# Tuning a minibinder against GDP-mannose pyrophosphatase

Our target was a GDP-mannose pyrophosphatase from Alphaproteobacteria. The site lay mainly on helices near the end of the chain shown here, with a short stretch of strand alongside.

Here is the target: MRGKITRQATRIAYKNNWMTVHEDDVTFPNGHQSIFGVVEKPDFVAVIPVDAEGRIHLVSQYRYAVSTRTWEIPQGAWPNRPDAPPEEVARGELREETGFRAASMELLGRMYQAPGLSTQSCHLYLATGLTAGETEREVTESDMECAGFTLAQLRGMIAAGEIMDGTSMAAFGMLALQGRLDSLG

And here is the 64-residue minibinder we started from: EEFTDSQYFMITEMALKAAEIYFDPGLTKEEGRKLLRAEGQQYANDEEDEALIEELLDNLEKSQ

Modelled complex:
């Protein structure tokens, strides 16, 4: 029987300022009983900033959990502003990490980051009509770098393993699915 | 302009596969279409979703 898995009980297994992990007792549609561990994190936004020359701007960031520095599209969350519209958060994250303001912020889609284990979703935006300004990076972003890349450069970077961020790859794929990746700018 | 939540989910999963296909120099166009269609069909609920899958496949082909 296809359908909903029913939660019978839940308990907090771990909690800090950034996430809550709970363990649920569940019943499958066929009556089988089991558990799920679920990571609750604030939803986030991601932005593809494209300049007038068609370059996609990325930031370089160290990711502690995997001990790796990788190039990514600007992305983040405002956990202290849970009711902020996603577009407002997207404009803020773009400004904070790159200094860019955008004339246009187009919603491309919504995605789940890791639905097998987490509630977190992402609103993905395309930002165009960029105007440069000052960054407002948090203390944890102090060594972040920003640069614009042509599609040819991105292809080489991907082949060399320099882009390992799943959200960024989904963003590039979304533009490709819309027939827009080769015609940016 | 608006997709349902299930359509957004389907499109997002297809986007991840599309990036893999777009940037993989070893895949033929035909192989890529087949893989991407199969990915979308796992999530399609009705004929509208199936039509959307085919539209997205056509768009990807134009980008290659």
């Amino acid at each position: 029987m296809r359908g909903k898995i029913t939660r019978q009980a839940t308990r907090i297994a771990y909690k800090n300022n950034w996430m809550t992990v709970h363990e649920d007792d569940v019943t499958f549609p066929n009556g089988h009983q089991s558990i799920f561990g679920v990571v609750e994190k604030p939803d986030f936004v991601a932005v593809i900033p494209v300049d007038a020359e068609g370059r996609i701007h990325l930031v370089s960031q160290y990711r502690y959990a995997v001990s790796t520095r990788t190039w990514e599209i600007p992305q983040g969350a405002w956990p202290n502003r849970p009711d902020a519209p996603p577009e407002e958060v997207a404009r803020g994250e773009l400004r904070e990490e790159t200094g860019f303001r955008a004339a246009s912020m187009e919603l491309l889609g919504r995605m789940y980051q890791a639905p097998g284990l987490s509630t977190q979703s992402c609103h993905l935006y395309l930002a165009t009509g960029l105007t440069a300004g000052e960054t407002e990076r948090e203390v944890t972003e102090s060594d972040m770098e920003c640069a614009g890349f042509t599609l040819a450069q991105l292809r080489g970077m991907i082949a060399a393993g320099e882009i390992m961020d799943g959200t960024s790859m989904a963003a590039f794929g979304m533009l490709a699915l819309q027939g827009r990746l080769d015609s940016l700018g | 302009e608006e997709f349902t939540d299930s359509q957004y989910f389907m499109i997002t999963e297809m986007a991840l596969k599309a990036a893999e296909i777009y940037f993989d120099p070893g895949l033929t166009k035909e192989e890529g279409r087949k893989l991407l269609r199969a990915e979308g069909q796992q999530y399609a609920n009705d004929e509208e979703d199936e039509a959307l899958i085919e539209e997205l496949l056509d768009n990807l082909e134009k980008s290659q």

Nothing here comes from a binding experiment; every structure and outcome was predicted.

Let's get our bearings. The binder laid its first helix across the site, from Tyr8, beside the target's Arg110, to Tyr22 and Phe23, beside the target's Arg155. Its third helix and tail ran past the target's Ala176, Leu177 and Gln178. At each step, a script made one or two swaps in the running best, and the variant was ranked against it. Try calling each result as we go.

## 1. F23I

We began on the first helix with F23I. The binder's Phe23 rested against the target's Leu151, Arg155, Ile158 and Phe172.

The variant ranked far lower, and we kept the starting design. No reliable bound arrangement emerged. Isoleucine is hydrophobic too, but its shorter, branched shape probably could not fill the space of a flat ring.

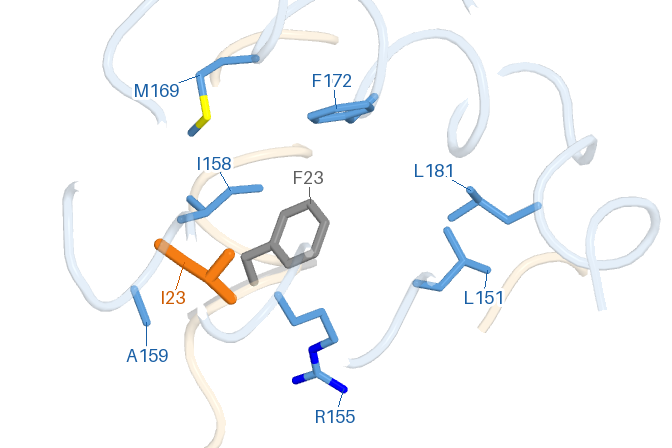
F23I is shown with the old side chain in gray, the new one in orange, and target residues including Leu151, Ile158 and Phe172 in blue. These views use one predicted model apiece and draw its polar contacts as dashes; only those that persist from model to model count as bonds in the text.

## 2. T12S

Next, T12S removed a methyl group from the first helix, where Thr12 only grazed the target's Arg110 and Met111.

This ranked higher and became the running best. Ser12 settled against the target's Met111. Perhaps the smaller side chain let the helix sit more comfortably beside the strand.

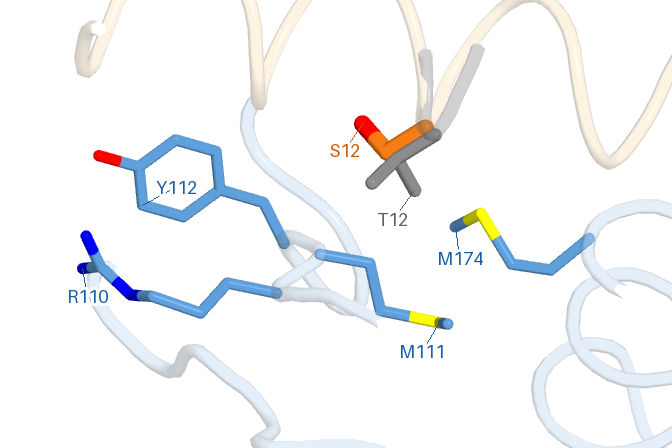
T12S appears beside the target's Arg110, Met111, Tyr112 and Met174.

## 3. Q64F

Q64F put a ring on the binder's last residue, where glutamine had just brushed the target's Asp182.

The swap was predicted to be harmful and was dropped. Phe64 found no lasting partner, so it likely left a greasy group exposed for nothing in return.

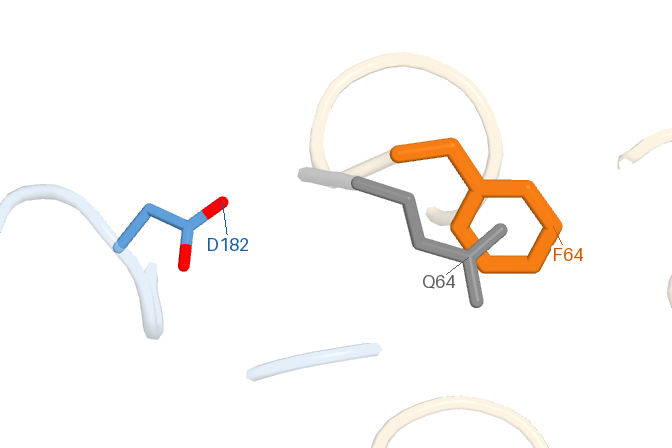
Q64F is drawn with the target's Asp182.

## 4. F23M

F23M offered a flexible hydrophobic chain in place of the ring, which now touched the target's Leu151, Arg155, Ile158, Phe172 and Leu181.

It ranked far below the running best, and the binder could not be placed with confidence. As with isoleucine, greasiness alone seemed a poor substitute for a broad, rigid ring.

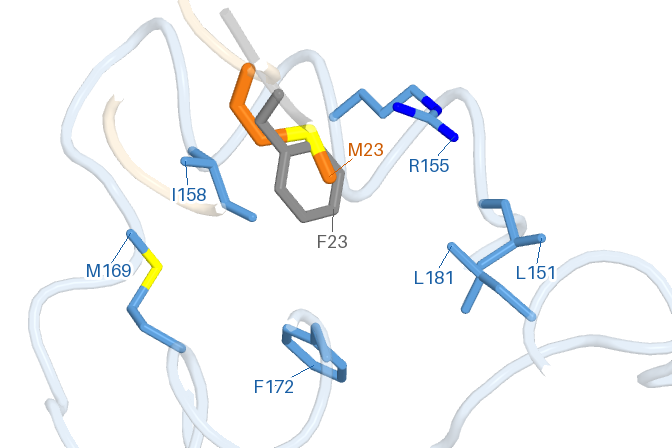
F23M is shown among the target's Leu151, Arg155, Ile158 and Phe172.

## 5. D5L and A19K

Now two swaps came together on the first helix, D5L and A19K. The binder's Asp5 formed a salt bridge with the target's Arg110, while its Ala19 lay against the target's Met169.

The pair was predicted to be very harmful, and it gave no trustworthy complex. Leucine cannot make that salt bridge, and lysine may have pushed a long, charged chain into a hydrophobic spot. Either could have been responsible.

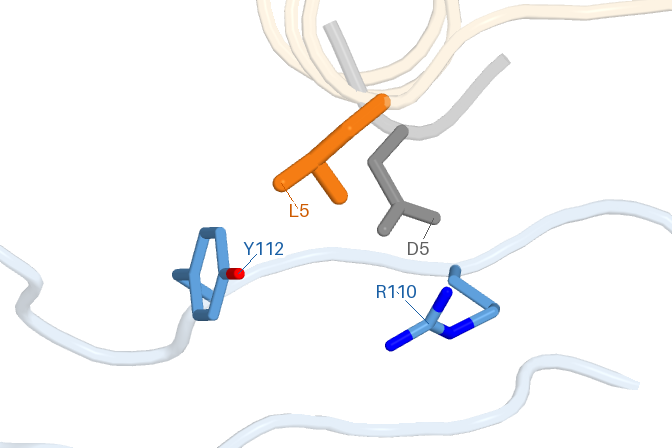
D5L is shown near the target's Arg110 and Tyr112, with the variant laid onto the earlier design's pose.

## 6. A19V and N59S

A19V enlarged the alanine facing the target's Met169. With it, N59S shortened a third-helix residue that touched the target's Gln178 and hydrogen-bonded to the backbone of its Leu177.

Together they ranked lower. Val19 reached the target's Met169, Phe172 and Gly173, while Ser59 stayed against the target's Gln178 and made a backbone-to-backbone hydrogen bond with its Gly179. But notice that the binder's Tyr22 lost its hold on the target's Leu151 and Arg155. Valine may have nudged the helix, though we cannot separate the swaps.

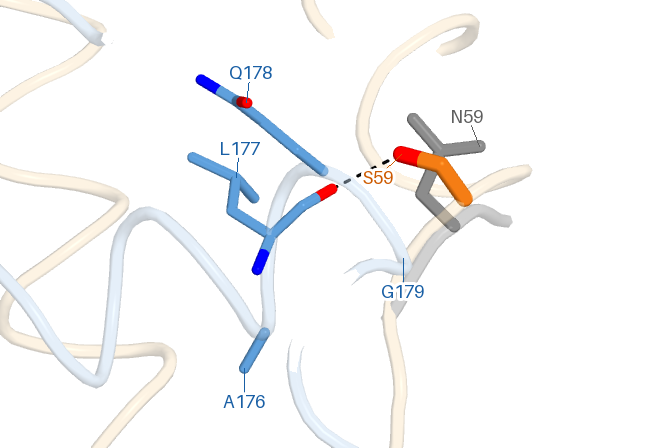
N59S appears alongside the target's Ala176, Leu177, Gln178 and Gly179.

## 7. M14V and A18F

M14V and A18F changed two first-helix residues near the target's Leu177. The binder's Met14 skimmed that leucine, and its Ala18 sat against it.

This variant ranked far lower. Val14 met the target's Leu177, and Phe18 met its Met169 and Gly173, but the binder shifted, and its Tyr22 lost the target's Leu151 and Leu181 and a backbone hydrogen bond to Arg155. Plausibly the new ring acted as a wedge, although it was not tested alone.

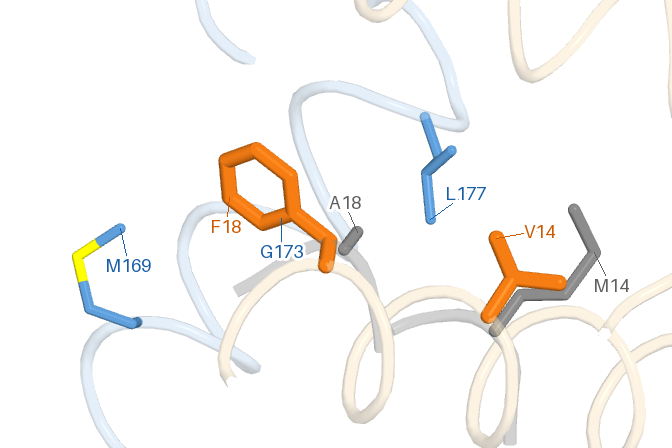
A18F and M14V are drawn with the target's Met169, Gly173 and Leu177, with the old binder laid onto the new pose.

## 8. Y22W

Y22W exchanged one aromatic for a larger one. The binder's Tyr22 touched the target's Leu151, Arg155, Ala176, Leu181 and Asp182, hydrogen-bonding to both charged residues.

The prediction was that this would be very harmful. Trp22 kept most of those neighbors and the bond to the target's Asp182, but lost Leu151 and the bonds to Arg155. Next door, the binder's Phe23 lost the target's Leu151 and Leu181. The bigger ring apparently disturbed the fit of both aromatics.

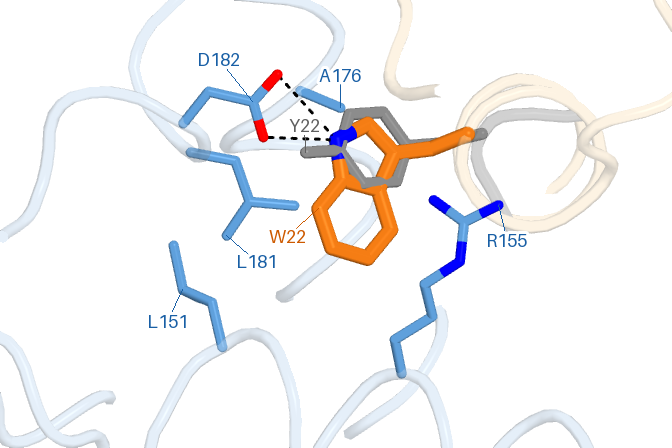
Y22W is shown among the target's Leu151, Arg155, Ala176, Leu181 and Asp182.

## 9. L60F

L60F took us just beyond the third helix, where the binder's Leu60 leaned on the target's Ala176.

It ranked higher, so the running best now carried T12S and L60F. Phe60 spanned the target's Ala176 and Leu177, and the binder's Phe23 picked up the target's Met169. Broader hydrophobic contact may have outweighed the loss of the hydrogen bond from the binder's Asn59 to the target's Leu177 backbone.

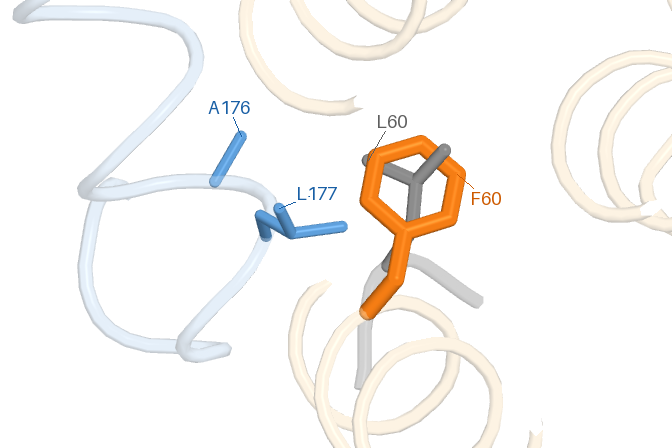
L60F appears beside the target's Ala176 and Leu177.

## 10. A19G and N45Q

A19G removed the methyl group resting on the target's Met169. N45Q lengthened a binder loop residue that hydrogen-bonded to the target's Arg2.

The pair was predicted to be harmless, ranking about level, and the running best stood. Gly19 only skimmed the target's Met169 and Gly173, and Gln45 had no stable partner. The binder's Ser12 gained a hydrogen bond to the target's Tyr112 backbone, while its Tyr22 let go of the target's Asp182. Gains and losses may have canceled.

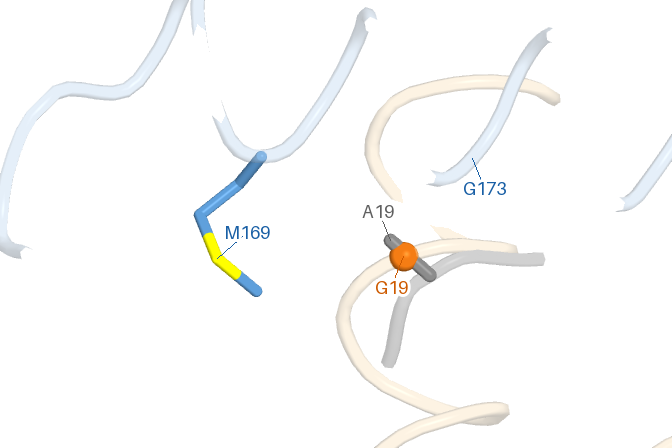
A19G is drawn with the target's Met169 and Gly173.

## 11. N45Q and L57A

N45Q returned, this time with L57A. The binder's Asn45 still bonded to the target's Arg2, and its Leu57, on the third helix, had no consistent contact with the target.

This combination ranked higher, and both swaps joined the running best. Neither new residue engaged the target steadily, so local contacts do not explain the gain. Elsewhere, the binder's Ala18 and Glu61 met the target's Gly173 and Gly179, respectively, and its Ser63 gained a backbone hydrogen bond to the target's Asp182. Other contacts went, including the one between the binder's Phe60 and the target's Leu177. The tail may have resettled, but neither swap can take the credit alone.

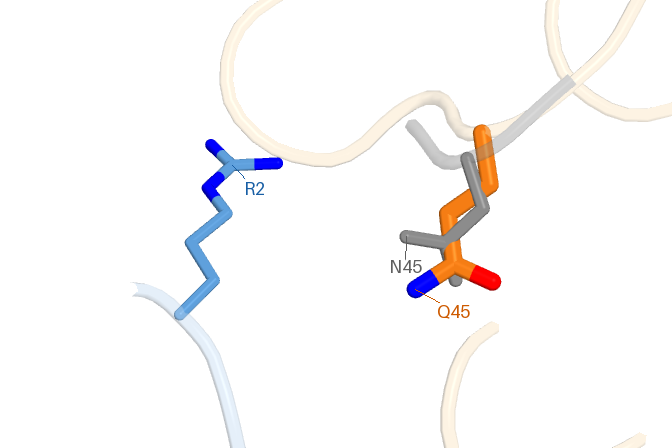
N45Q is shown with the target's Arg2.

## 12. A18H and F23I

A18H replaced an alanine lying against the target's Gly173 and Leu177. F23I again removed the ring, now among the target's Arg155, Ile158, Met169, Phe172 and Leu181.

The result ranked far lower, with no dependable placement of the binder. F23I had done that alone earlier, so we learned little about histidine.

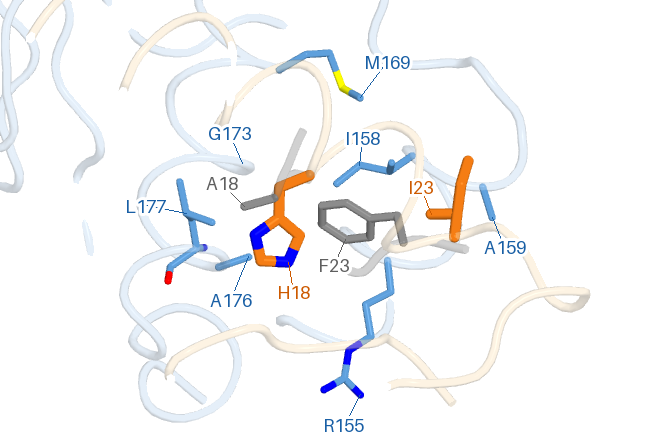
F23I and A18H appear with target residues including Arg155, Ile158, Gly173 and Leu177.

## 13. F23E

F23E put a negative charge where the binder's Phe23 met the target's Arg155, Ile158, Met169, Phe172 and Leu181.

It was predicted to be very harmful. Of those target residues, Glu23 kept only Ile158, making no salt bridge with Arg155. The binder's Tyr22 and Ser63 also lost contacts with the target's Asp182. Together with isoleucine and methionine, this suggested a pocket that needed both hydrophobic character and the ring's shape.

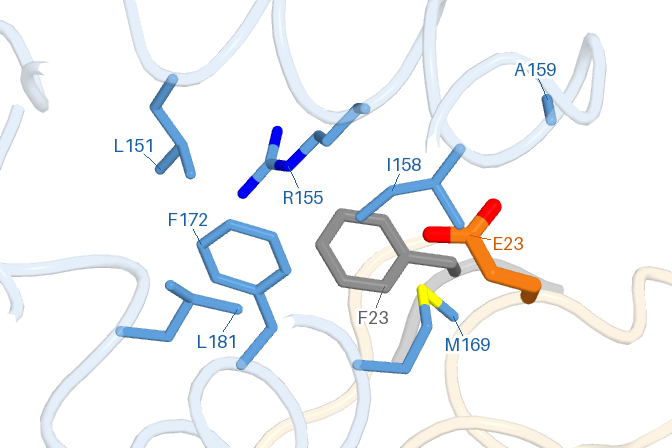
F23E is shown among the target's Arg155, Ile158, Met169, Phe172 and Leu181.

## 14. A18I

A18I, on its own, enlarged the binder's alanine facing the target's Gly173 and Leu177.

The design ranked far lower, and no convincing complex formed. Glycine has no side chain, so a neighboring helix can approach closely, and there was probably no room for isoleucine. That would also fit the variants carrying phenylalanine and histidine here.

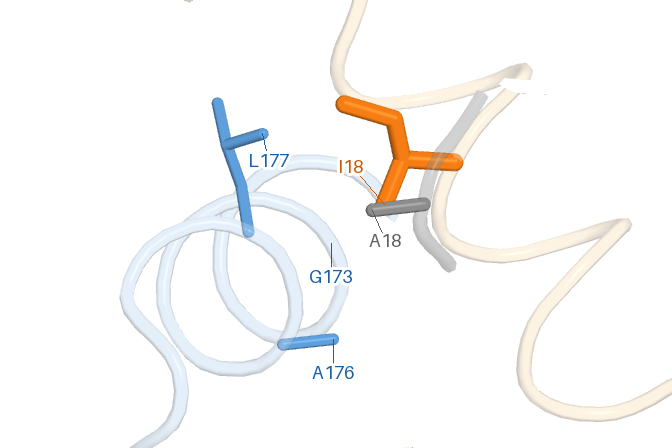
A18I is drawn beside the target's Gly173, Ala176 and Leu177.

## 15. Y8F and E61F

Y8F took the hydroxyl off a first-helix ring resting on the target's Arg110. E61F replaced a tail glutamate that touched the target's Gly179.

These swaps ranked far below the running best. Phe8 stayed on the target's Arg110, but Phe61 found no steady contact, and the binder's Ser63 lost its backbone hydrogen bond to the target's Asp182. An unsettled tail was one possible cause, though the missing hydroxyl may also have mattered.

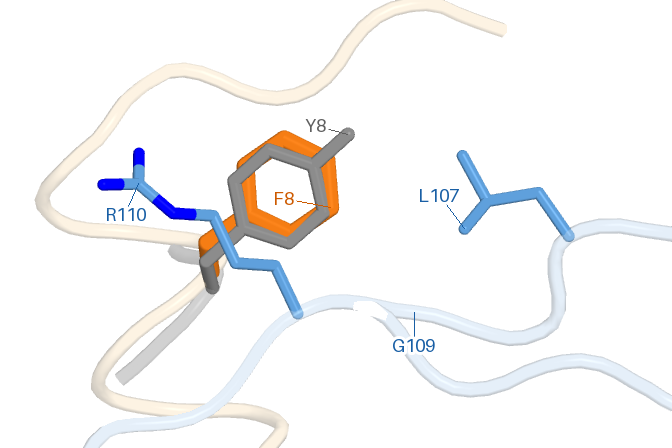
Y8F appears near the target's Leu107, Gly109 and Arg110.

## 16. A19G

Then A19G came alone, trimming the binder's alanine beside the target's Met169.

This time the variant ranked lower. Gly19 made only glancing contact with the target's Met169 and Gly173. The binder's Ala15 lost the target's Gly173, and its Asn59 and Glu61 lost the target's Gly179. Glycine likely cost both packing and helix stability, a cost that N45Q or the different background may have masked in step 10.

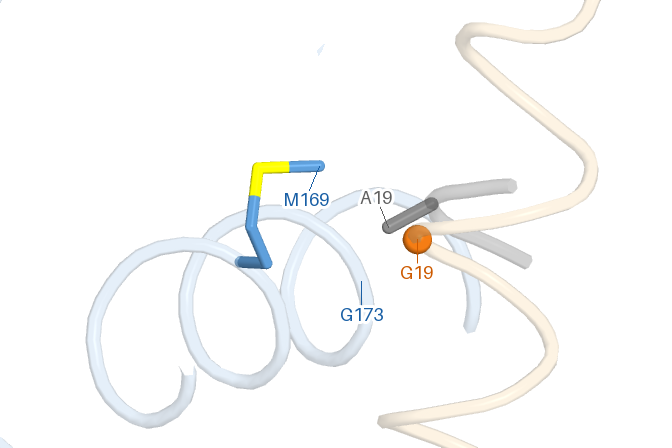
A19G is shown opposite the target's Met169 and Gly173.

## 17. A15T

A15T introduced a branched, polar side chain midway along the first helix, where Ala15 nestled against the target's Gly173 and Met174.

The swap was predicted to be very harmful. Thr15 kept both partners and added the target's Met111 and Ala170, while the binder's Ile11 lost the target's Met174. Those extra neighbors probably reflected crowding in an already snug space.

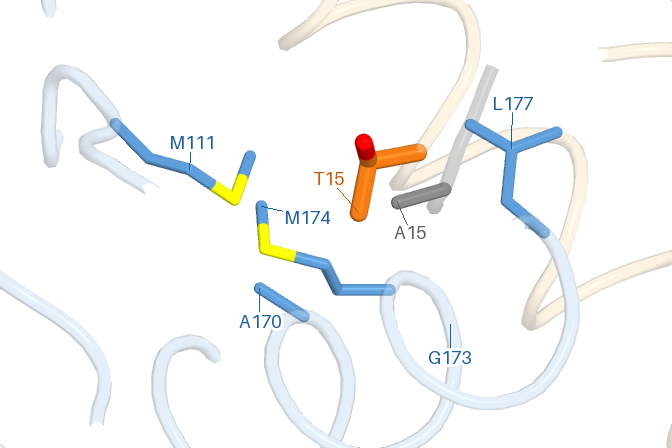
A15T is drawn among the target's Met111, Ala170, Gly173, Met174 and Leu177.

## What the target wanted

So where did we end up? The overall best came from step 11 and carried T12S, N45Q, L57A and L60F. It ranked far higher than the start, with a confidently predicted interface.

Here is its sequence: EEFTDSQYFMISEMALKAAEIYFDPGLTKEEGRKLLRAEGQQYAQDEEDEALIEELADNFEKSQ

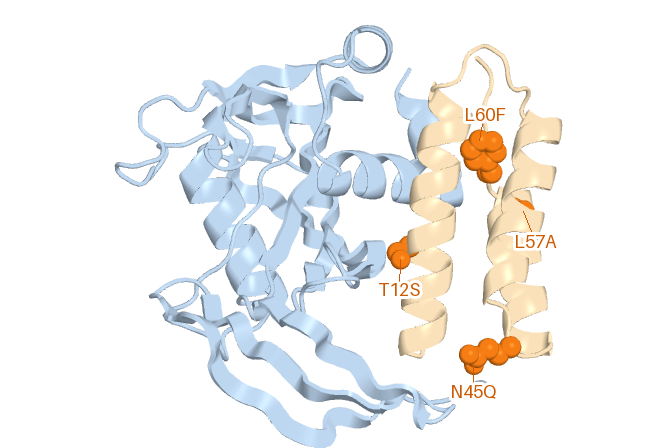
The whole final complex is shown with the target in pale blue, the binder in pale orange, and the side chains that differ from the start as orange spheres.

What should you take away? First, the predictions favored an aromatic pair on the binder's first helix. Phe23 filled the pocket around the target's Ile158, Met169 and Phe172, and Tyr22 combined packing with hydrogen bonds to the target's Arg155 and Asp182.

Second, they favored small residues along that helix: serine at 12, beside the target's Met111, and alanine at 15, 18 and 19, around the target's Gly173. At the helix's near end, the best design retained Asp5 and Tyr8 against the target's Arg110, though neither was tested alone.

Third, they favored phenylalanine at binder position 60, against the target's Ala176, in an otherwise polar stretch where the binder's Asn59 and Ser63 hydrogen-bonded to the target's Gly179 and Asp182.

They argued against replacing Phe23, enlarging Tyr22, adding bulk at the three alanines, trimming Ala19 to glycine, or hanging rings on the tail where they found no partner. On this target, the predictions favored a close-lying helix with small side chains in the middle and well-fitted rings at the end.